Designing a nanobody against a Fictibacillus polyketide cyclase

The target was a Fictibacillus protein annotated as polyketide cyclase / dehydrase and lipid transport: MKSLRTECVLPYPVDVVWKVISDTEKHALWNPQIVSIKGECNKGSSLSVCVRSPVGGGVPFRFKASVKDFDSGKKLAWTGGIPGIMTGYHYWELTGLGDQTRVVQGEVFTGLFTSVLSQKRIDTMRPAYESANTGLEDYLKRHF

The starting nanobody, numbered sequentially along its chain: EVQLVESGGGLVQAGGSLRLSCVASGITVRNAAIAWYRQPPGNERDWVAGIYKSSTKYADSVKGRFTVSRDNAKNTLYLQMNSLEPEDTATYYCWDFENDIWGQGTLVTVSS

Predicted structure:
């Protein structure tokens, strides 16, 4: 199993952080990896996601994502990518710490191509996920 | 140094066929995880097909019409495209997943 996990603590209550994360159509305003997200974000629904993935050298590509988890104030997760080739379970997990929030963002990779996805390659992808966390904090500072 | 060079694109009428080539250097296609993508004019790149060892996968939109194959002696990957439709018009790229290297692309135009 190949996976990647990041963590940060943001000085905002969980309700505030969740409001930003759950508004997927606005992700492009703060997440450098997102070109656009279209669709209704509810468990079992589909999203049309266009990304600048580190796996593709930043070349934008679009895929259909299936929302797997949508627990208000706690978790948003979807699966998407290239069916049978390279699929990611992308997740955001929130834990309220009073007036702060712990944010865990990660990905679990599956599919035919994951057998050549080395730890070195995963390490080169981590900065892109960390930039999403930084973008989230910057967006919160501007709006809250 | 890994390089991929696509060729075989051109203008074809709907219903026609083309075979694209992806000539590799710096890797051995027999052991490589390689995918075909296409970029329609004014749009993002879409995945078309992928191959790793003996396993192949295809996008739903091309399944049954497109076939990926290899010639290991020529270190070349092929995309055979049959029953072409105007919606198949795009620049076609091959991509080496492990090294994250794209070719320069070859243009396919399907006229109605």
């Amino acid at each position: 199993m190949k996976s990647l996990r990041t963590e940060c603590v943001l000085p905002y209550p969980v309700d505030v952080v969740w409001k930003v994360i759950s508004d997927t159509e606005k992700h492009a305003l703060w997440n450098p990896q997102i070109v656009s997200i279209k669709g209704e974000c509810n468990k079992g629904s589909s999203l049309s996601v266009c990304v600048r993935s580190p796996v593709g050298g930043g070349v934008p590509f679009r895929f259909k994502a299936s929302v797997k988890d949508f627990d208000s104030g706690k978790k948003l997760a979807w699966t998407g990518g290239i069916p049978g080739i390279m699929t990611g379970y992308h997740y955001w997990e929130l834990t309220g710490l009073g007036d702060q929030t712990r944010v865990v963002q990660g990905e679990v990779f599956t599919g035919l191509f994951t057998s050549v996805l080395s730890q070195k390659r995963i390490d080169t992808m981590r900065p892109a996920y960390e930039s999403a966390n930084t973008g989230l904090e910057d967006y919160l500072k501007r709006h809250f | 140094e890994v390089q991929l060079v696509e060729s075989g694109g051109g203008l074809v009428q709907a219903g026609g066929s083309l075979r694209l080539s992806c000539v590799a250097s710096g890797i051995t296609v027999r052991n490589a995880a390689i995918a075909w993508y296409r970029q329609p004019p004014g749009n993002e790149r879409d995945w078309v097909a992928g191959i790793y060892k003996s396993s192949t996968k295809y996008a739903d939109s091309v399944k049954g019409r497109f076939t990926v194959s290899r010639d290991n002696a020529k270190n070349t990957l092929y995309l055979q495209m049959n029953s072409l439709e105007p919606e198949d018009t795009a620049t076609y790229y091959c991509w080496d997943f492990e090294n994250d290297i794209w070719g320069q692309g070859t243009l396919v135009t399907v006229s109605s």

All structures and binding outcomes here came from computation rather than measurement.

Round 1. Under Y52K+F97W, the predicted interface became far weaker. The binder's Y52, in CDR2, and F97, in CDR3, had both rested against the target's helical F113 and V116. Losing a ring and enlarging another may have disrupted that hydrophobic fit, but the pair gave no reliable pose to inspect and was dropped.

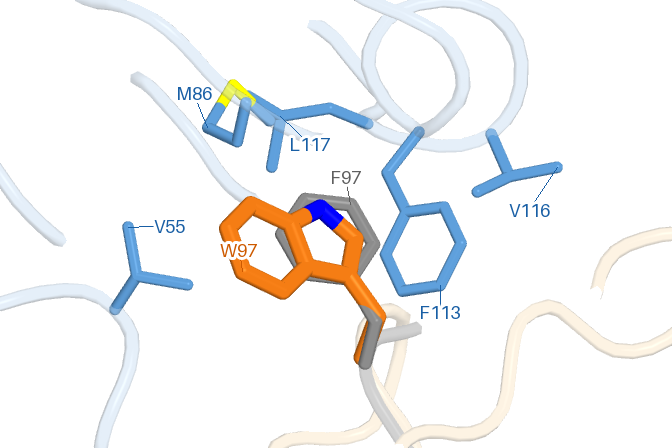
F97W is shown near target V55, M86, F113, V116 and L117, with the old side chain gray, the new one orange and target residues blue. In every panel, a dashed line is a polar contact in that particular model; a bond that most other predictions lack is treated as absent in the text.

Round 2. With A35V, predicted binding improved over the starting design. In CDR1, alanine had touched only the target's F113, whereas valine also reached target I82. A slightly larger nonpolar side chain probably filled spare room between them. This became the running best.

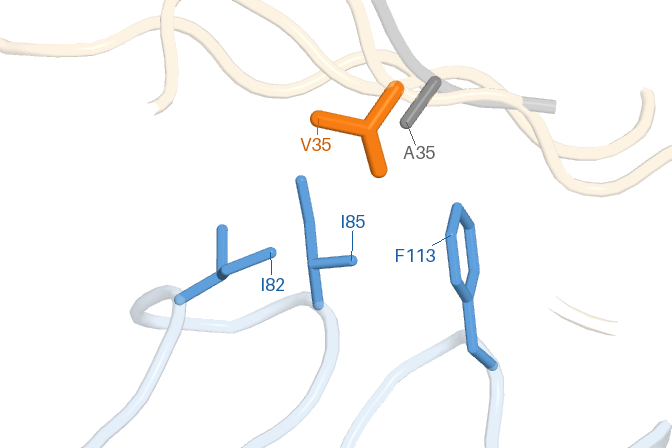
A35V is shown with target I82, I85 and F113.

Round 3. Checked computationally, Y52F+E98L looked like a downgrade. Phenylalanine kept tyrosine's packing but lacked the hydroxyl that had bonded to the target's S115. In CDR3, leucine preserved the backbone hydrogen bond to target R121 while removing a negative charge. Neither replacement could be blamed separately, and both were discarded.

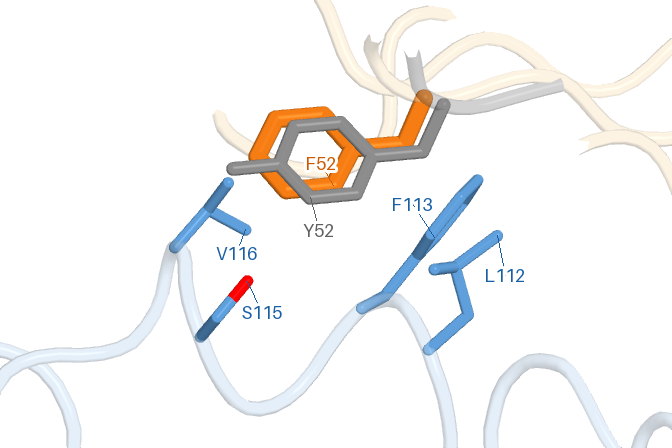
Y52F is shown with target L112, F113, S115 and V116.

Round 4. Modeling suggested that, upon Y52Q+E98S, the binder roughly retained its affinity. Glutamine still met the target's L112 and F113 but let go of S115 and V116, while serine only grazed target R121. The contacts did not explain this tolerance, and the lost S115 bond now seemed a doubtful explanation for round 3. The running best stayed.

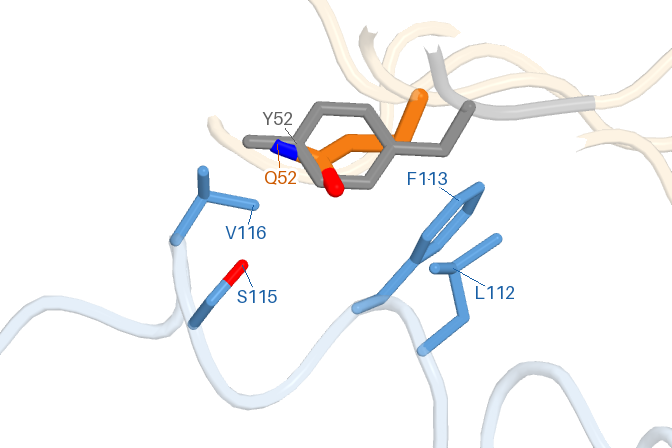
Y52Q is shown with target L112, F113, S115 and V116.

Round 5. Under F97W+D100P, the modeled interface weakened. Tryptophan held the target's M86 and F113 but lost V116 and L117, perhaps being too bulky to settle among them. Proline, also in CDR3, touched target V55 and R121 but gave up aspartate's hydrogen bond to the target's G56 backbone. Neither was kept.

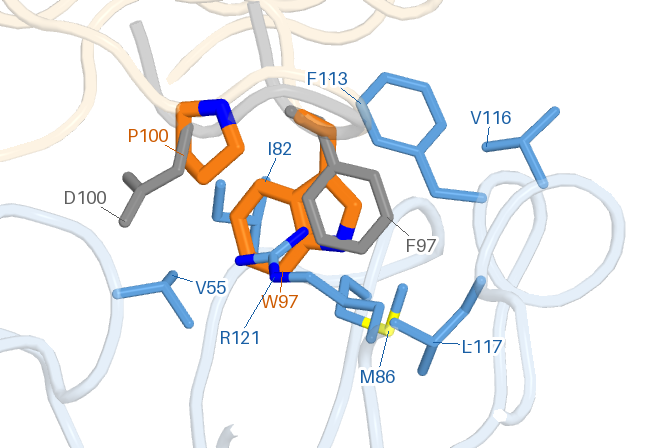
F97W+D100P is shown with target V55, I82, M86, F113, V116, L117 and R121.

Round 6. F97I+D100S raised predicted binding above the running best. Isoleucine maintained phenylalanine's packing against the target's M86, F113, V116 and L117, so that patch apparently needed no ring. Serine hydrogen-bonded to target R121 and to the loop backbone at P54 and V55, where a small hydroxyl side chain could plausibly tuck in. The pair went forward with shared credit.

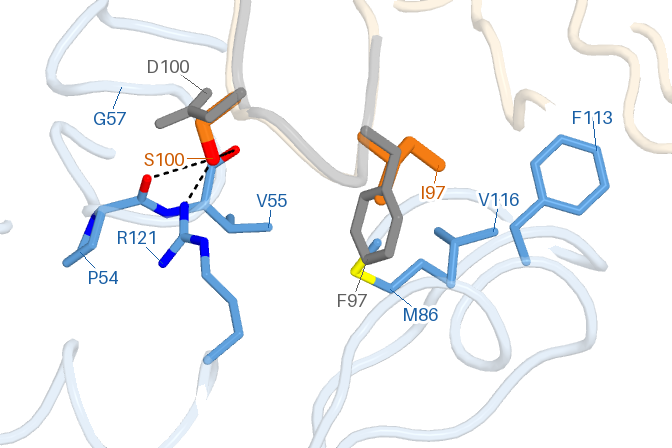
F97I+D100S is shown with target P54, V55, G57, M86, F113, V116 and R121.

Round 7. In silico, Y52H+I97T looked like a major downgrade. Histidine still bonded to the target's S115 but lost L112 and V116, and threonine lost target M86 and L117. Together they probably left this greasy surface poorly covered. Both were set aside.

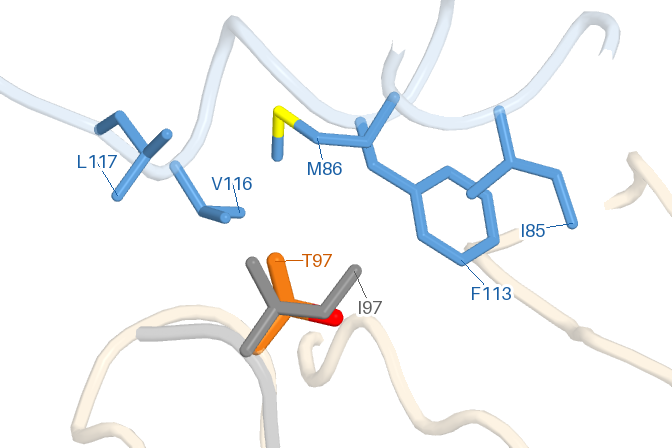
I97T is shown with target I85, M86, F113, V116 and L117.

Round 8. Modeling suggested that, upon I97T alone, the binder lost affinity. Threonine touched the target's M86 and V116 but no longer F113 or L117. It is branched like isoleucine, but shorter and polar, which presumably suited the patch less well. The drop was milder than in round 7, implying that Y52H had added harm there. Isoleucine stayed.

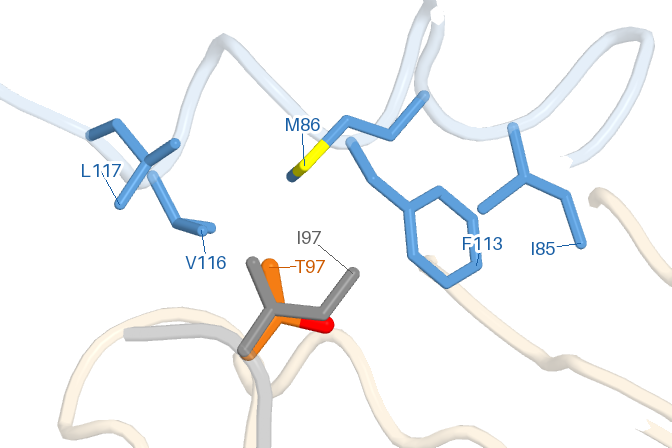
I97T is shown with target I85, M86, F113, V116 and L117.

Round 9. Under K57E, the predicted interface became stronger. This CDR2 position shifted from the target's G84 and I85 to P83 and G84. Glutamate formed no salt bridge itself, so its own contacts did not explain the gain. Changes in the binder's framework may have helped: Y37 bonded to the backbone of target R62, and E44 regained a salt bridge with that arginine. K57E was carried forward.

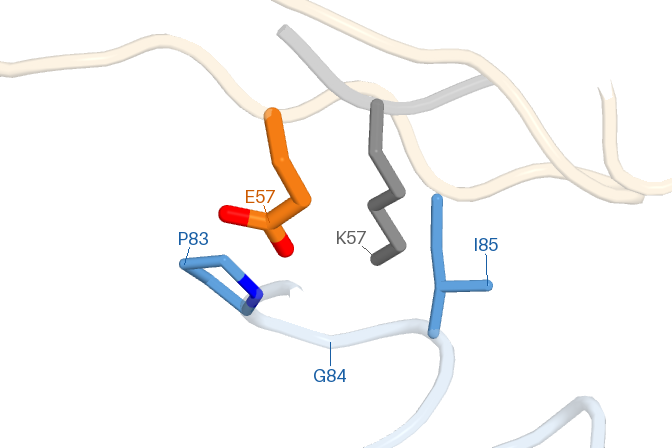
K57E is shown with target P83, G84 and I85.

Round 10. With S100E, predicted binding fell far below the running best. Glutamate made a salt bridge with the target's R121 and a hydrogen bond to S53, but surrendered serine's bonds to the P54 and V55 backbone. The binder's W95 also lost its bond to target V55. A close fit against this loop seemed to matter more than pairing charges, and serine remained.

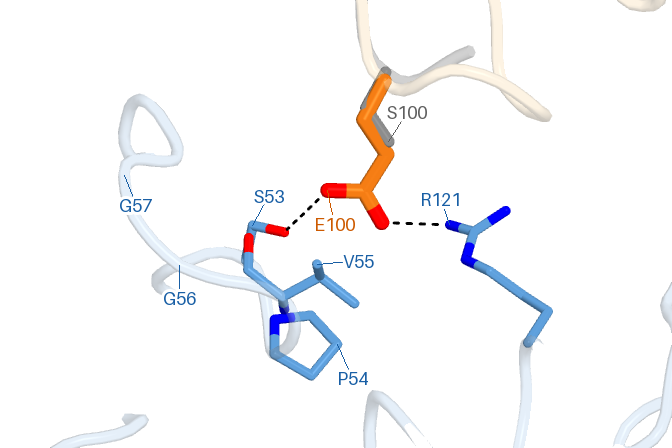
S100E is shown with target S53, P54, V55, G56, G57 and R121.

Round 11. On computational checking, E98R looked like a step down. Arginine packed against the target's V116 and bonded to its backbone, but the contact with F113 and the backbone bond to R121 disappeared. Since serine had done without that bond in round 4, a positive charge near target R121 was perhaps the greater problem. Glutamate was retained.

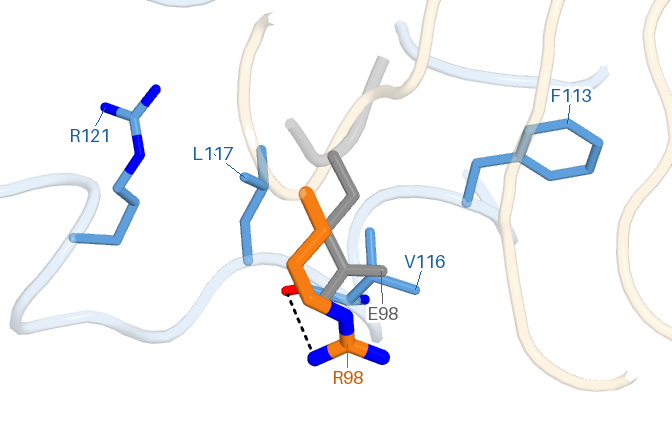
E98R is shown with target F113, V116, L117 and R121.

Round 12. Modeling suggested that, upon A33L+E57Y, the binder gained affinity. In CDR1, leucine extended alanine's contact with the target's F113 to I85 and V116. Tyrosine left target P83 and G84 to lie against I85 and L112. Both thus spanned strand and helix, probably burying more hydrophobic surface, though their contributions were not separated. They entered the running best together.

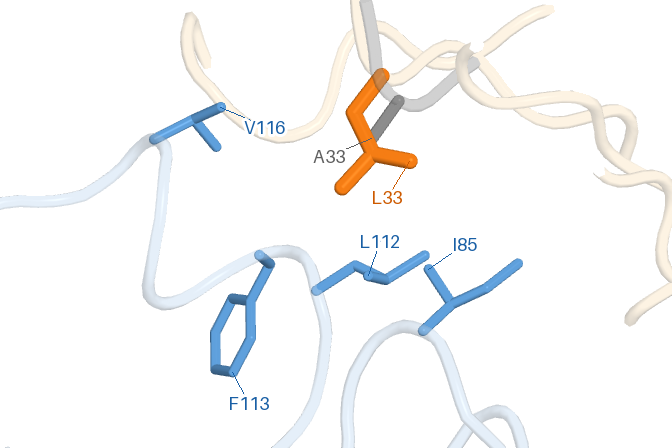
A33L is shown with target I85, L112, F113 and V116.

Round 13. Under V35I+Y52T, the computed interface became much weaker. Isoleucine touched the target's I82 instead of I85, and the binder's W47 lost I85 too. Threonine still met target L112, as tyrosine had. Crowding at position 35 or lost bulk at 52 was conceivable, but these modest changes did not account for so large a drop. The pair was rejected.

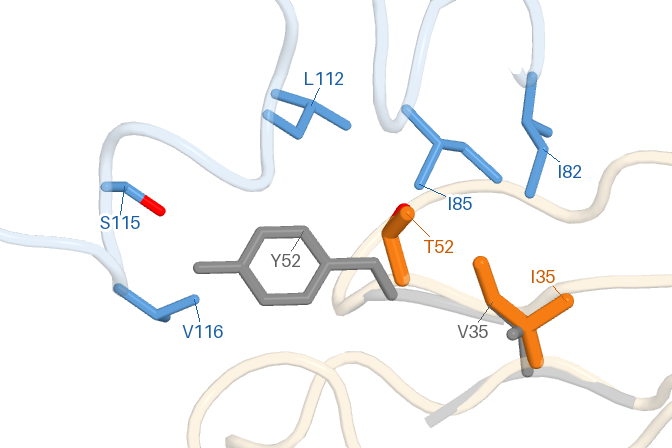
V35I+Y52T is shown with target I82, I85, L112, S115 and V116.

Round 14. Y57V sharply lowered predicted binding relative to the running best. Valine kept the target's I85 but fell short of L112, while the binder's V35 and W47 both lost I85. In this version of the binder, tyrosine's reach apparently steadied the surrounding packing, and it stayed.

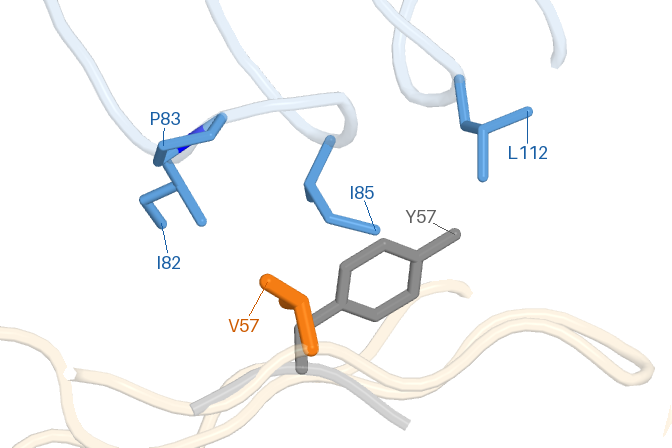
Y57V is shown with target I82, P83, I85 and L112.

Round 15. In simulation, Y57W+S100E looked like a severe downgrade. Tryptophan preserved tyrosine's contacts with the target's I85 and L112. Glutamate again paired with target R121 at the expense of the P54 and V55 backbone bonds. Given round 10, S100E was the likelier cause, leaving tryptophan's own effect uncertain. Neither was adopted.

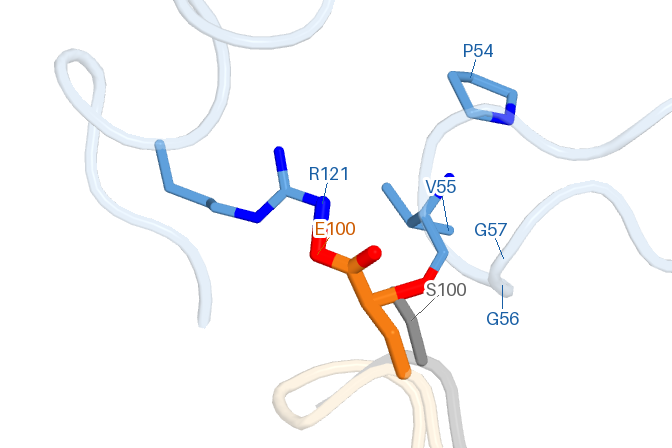
S100E is shown with target P54, V55, G56, G57 and R121.

The best design overall came from round 12 and differed from the start by A33L+A35V+K57Y+F97I+D100S. It had a confidently modeled interface and far better predicted binding: EVQLVESGGGLVQAGGSLRLSCVASGITVRNALIVWYRQPPGNERDWVAGIYKSSTYYADSVKGRFTVSRDNAKNTLYLQMNSLEPEDTATYYCWDIENSIWGQGTLVTVSS

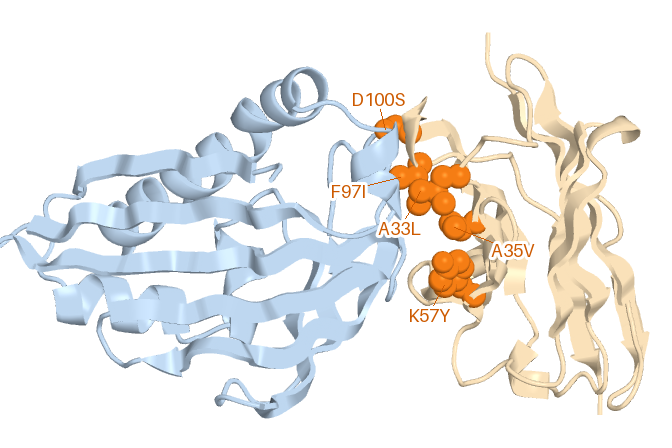
The whole final complex is shown with the target pale blue, the binder pale orange and side chains that differ from the start as orange spheres.

So what did this target want? The predictions favored nonpolar coverage of its I82, I85, M86, L112, F113 and V116. On the binder, that meant leucine at 33, valine at 35, isoleucine at 97 and a long-reaching tyrosine at 57. Against the target's P54 and V55 loop, they favored a small hydrogen-bonding serine at 100. The binder's unchanged Y37, R45, W47, W95 and W102 carried much of the remaining modeled interface, though none was tested by replacement. Y52 and E98 were reasonable to keep, with glutamine and serine tolerated there as a pair.

The predictions disfavored valine at 57, threonine at 97, arginine at 98 and glutamate at 100, despite its salt bridge. Tryptophan at 97 and histidine at 52 also warranted caution, although each was tried only alongside another replacement.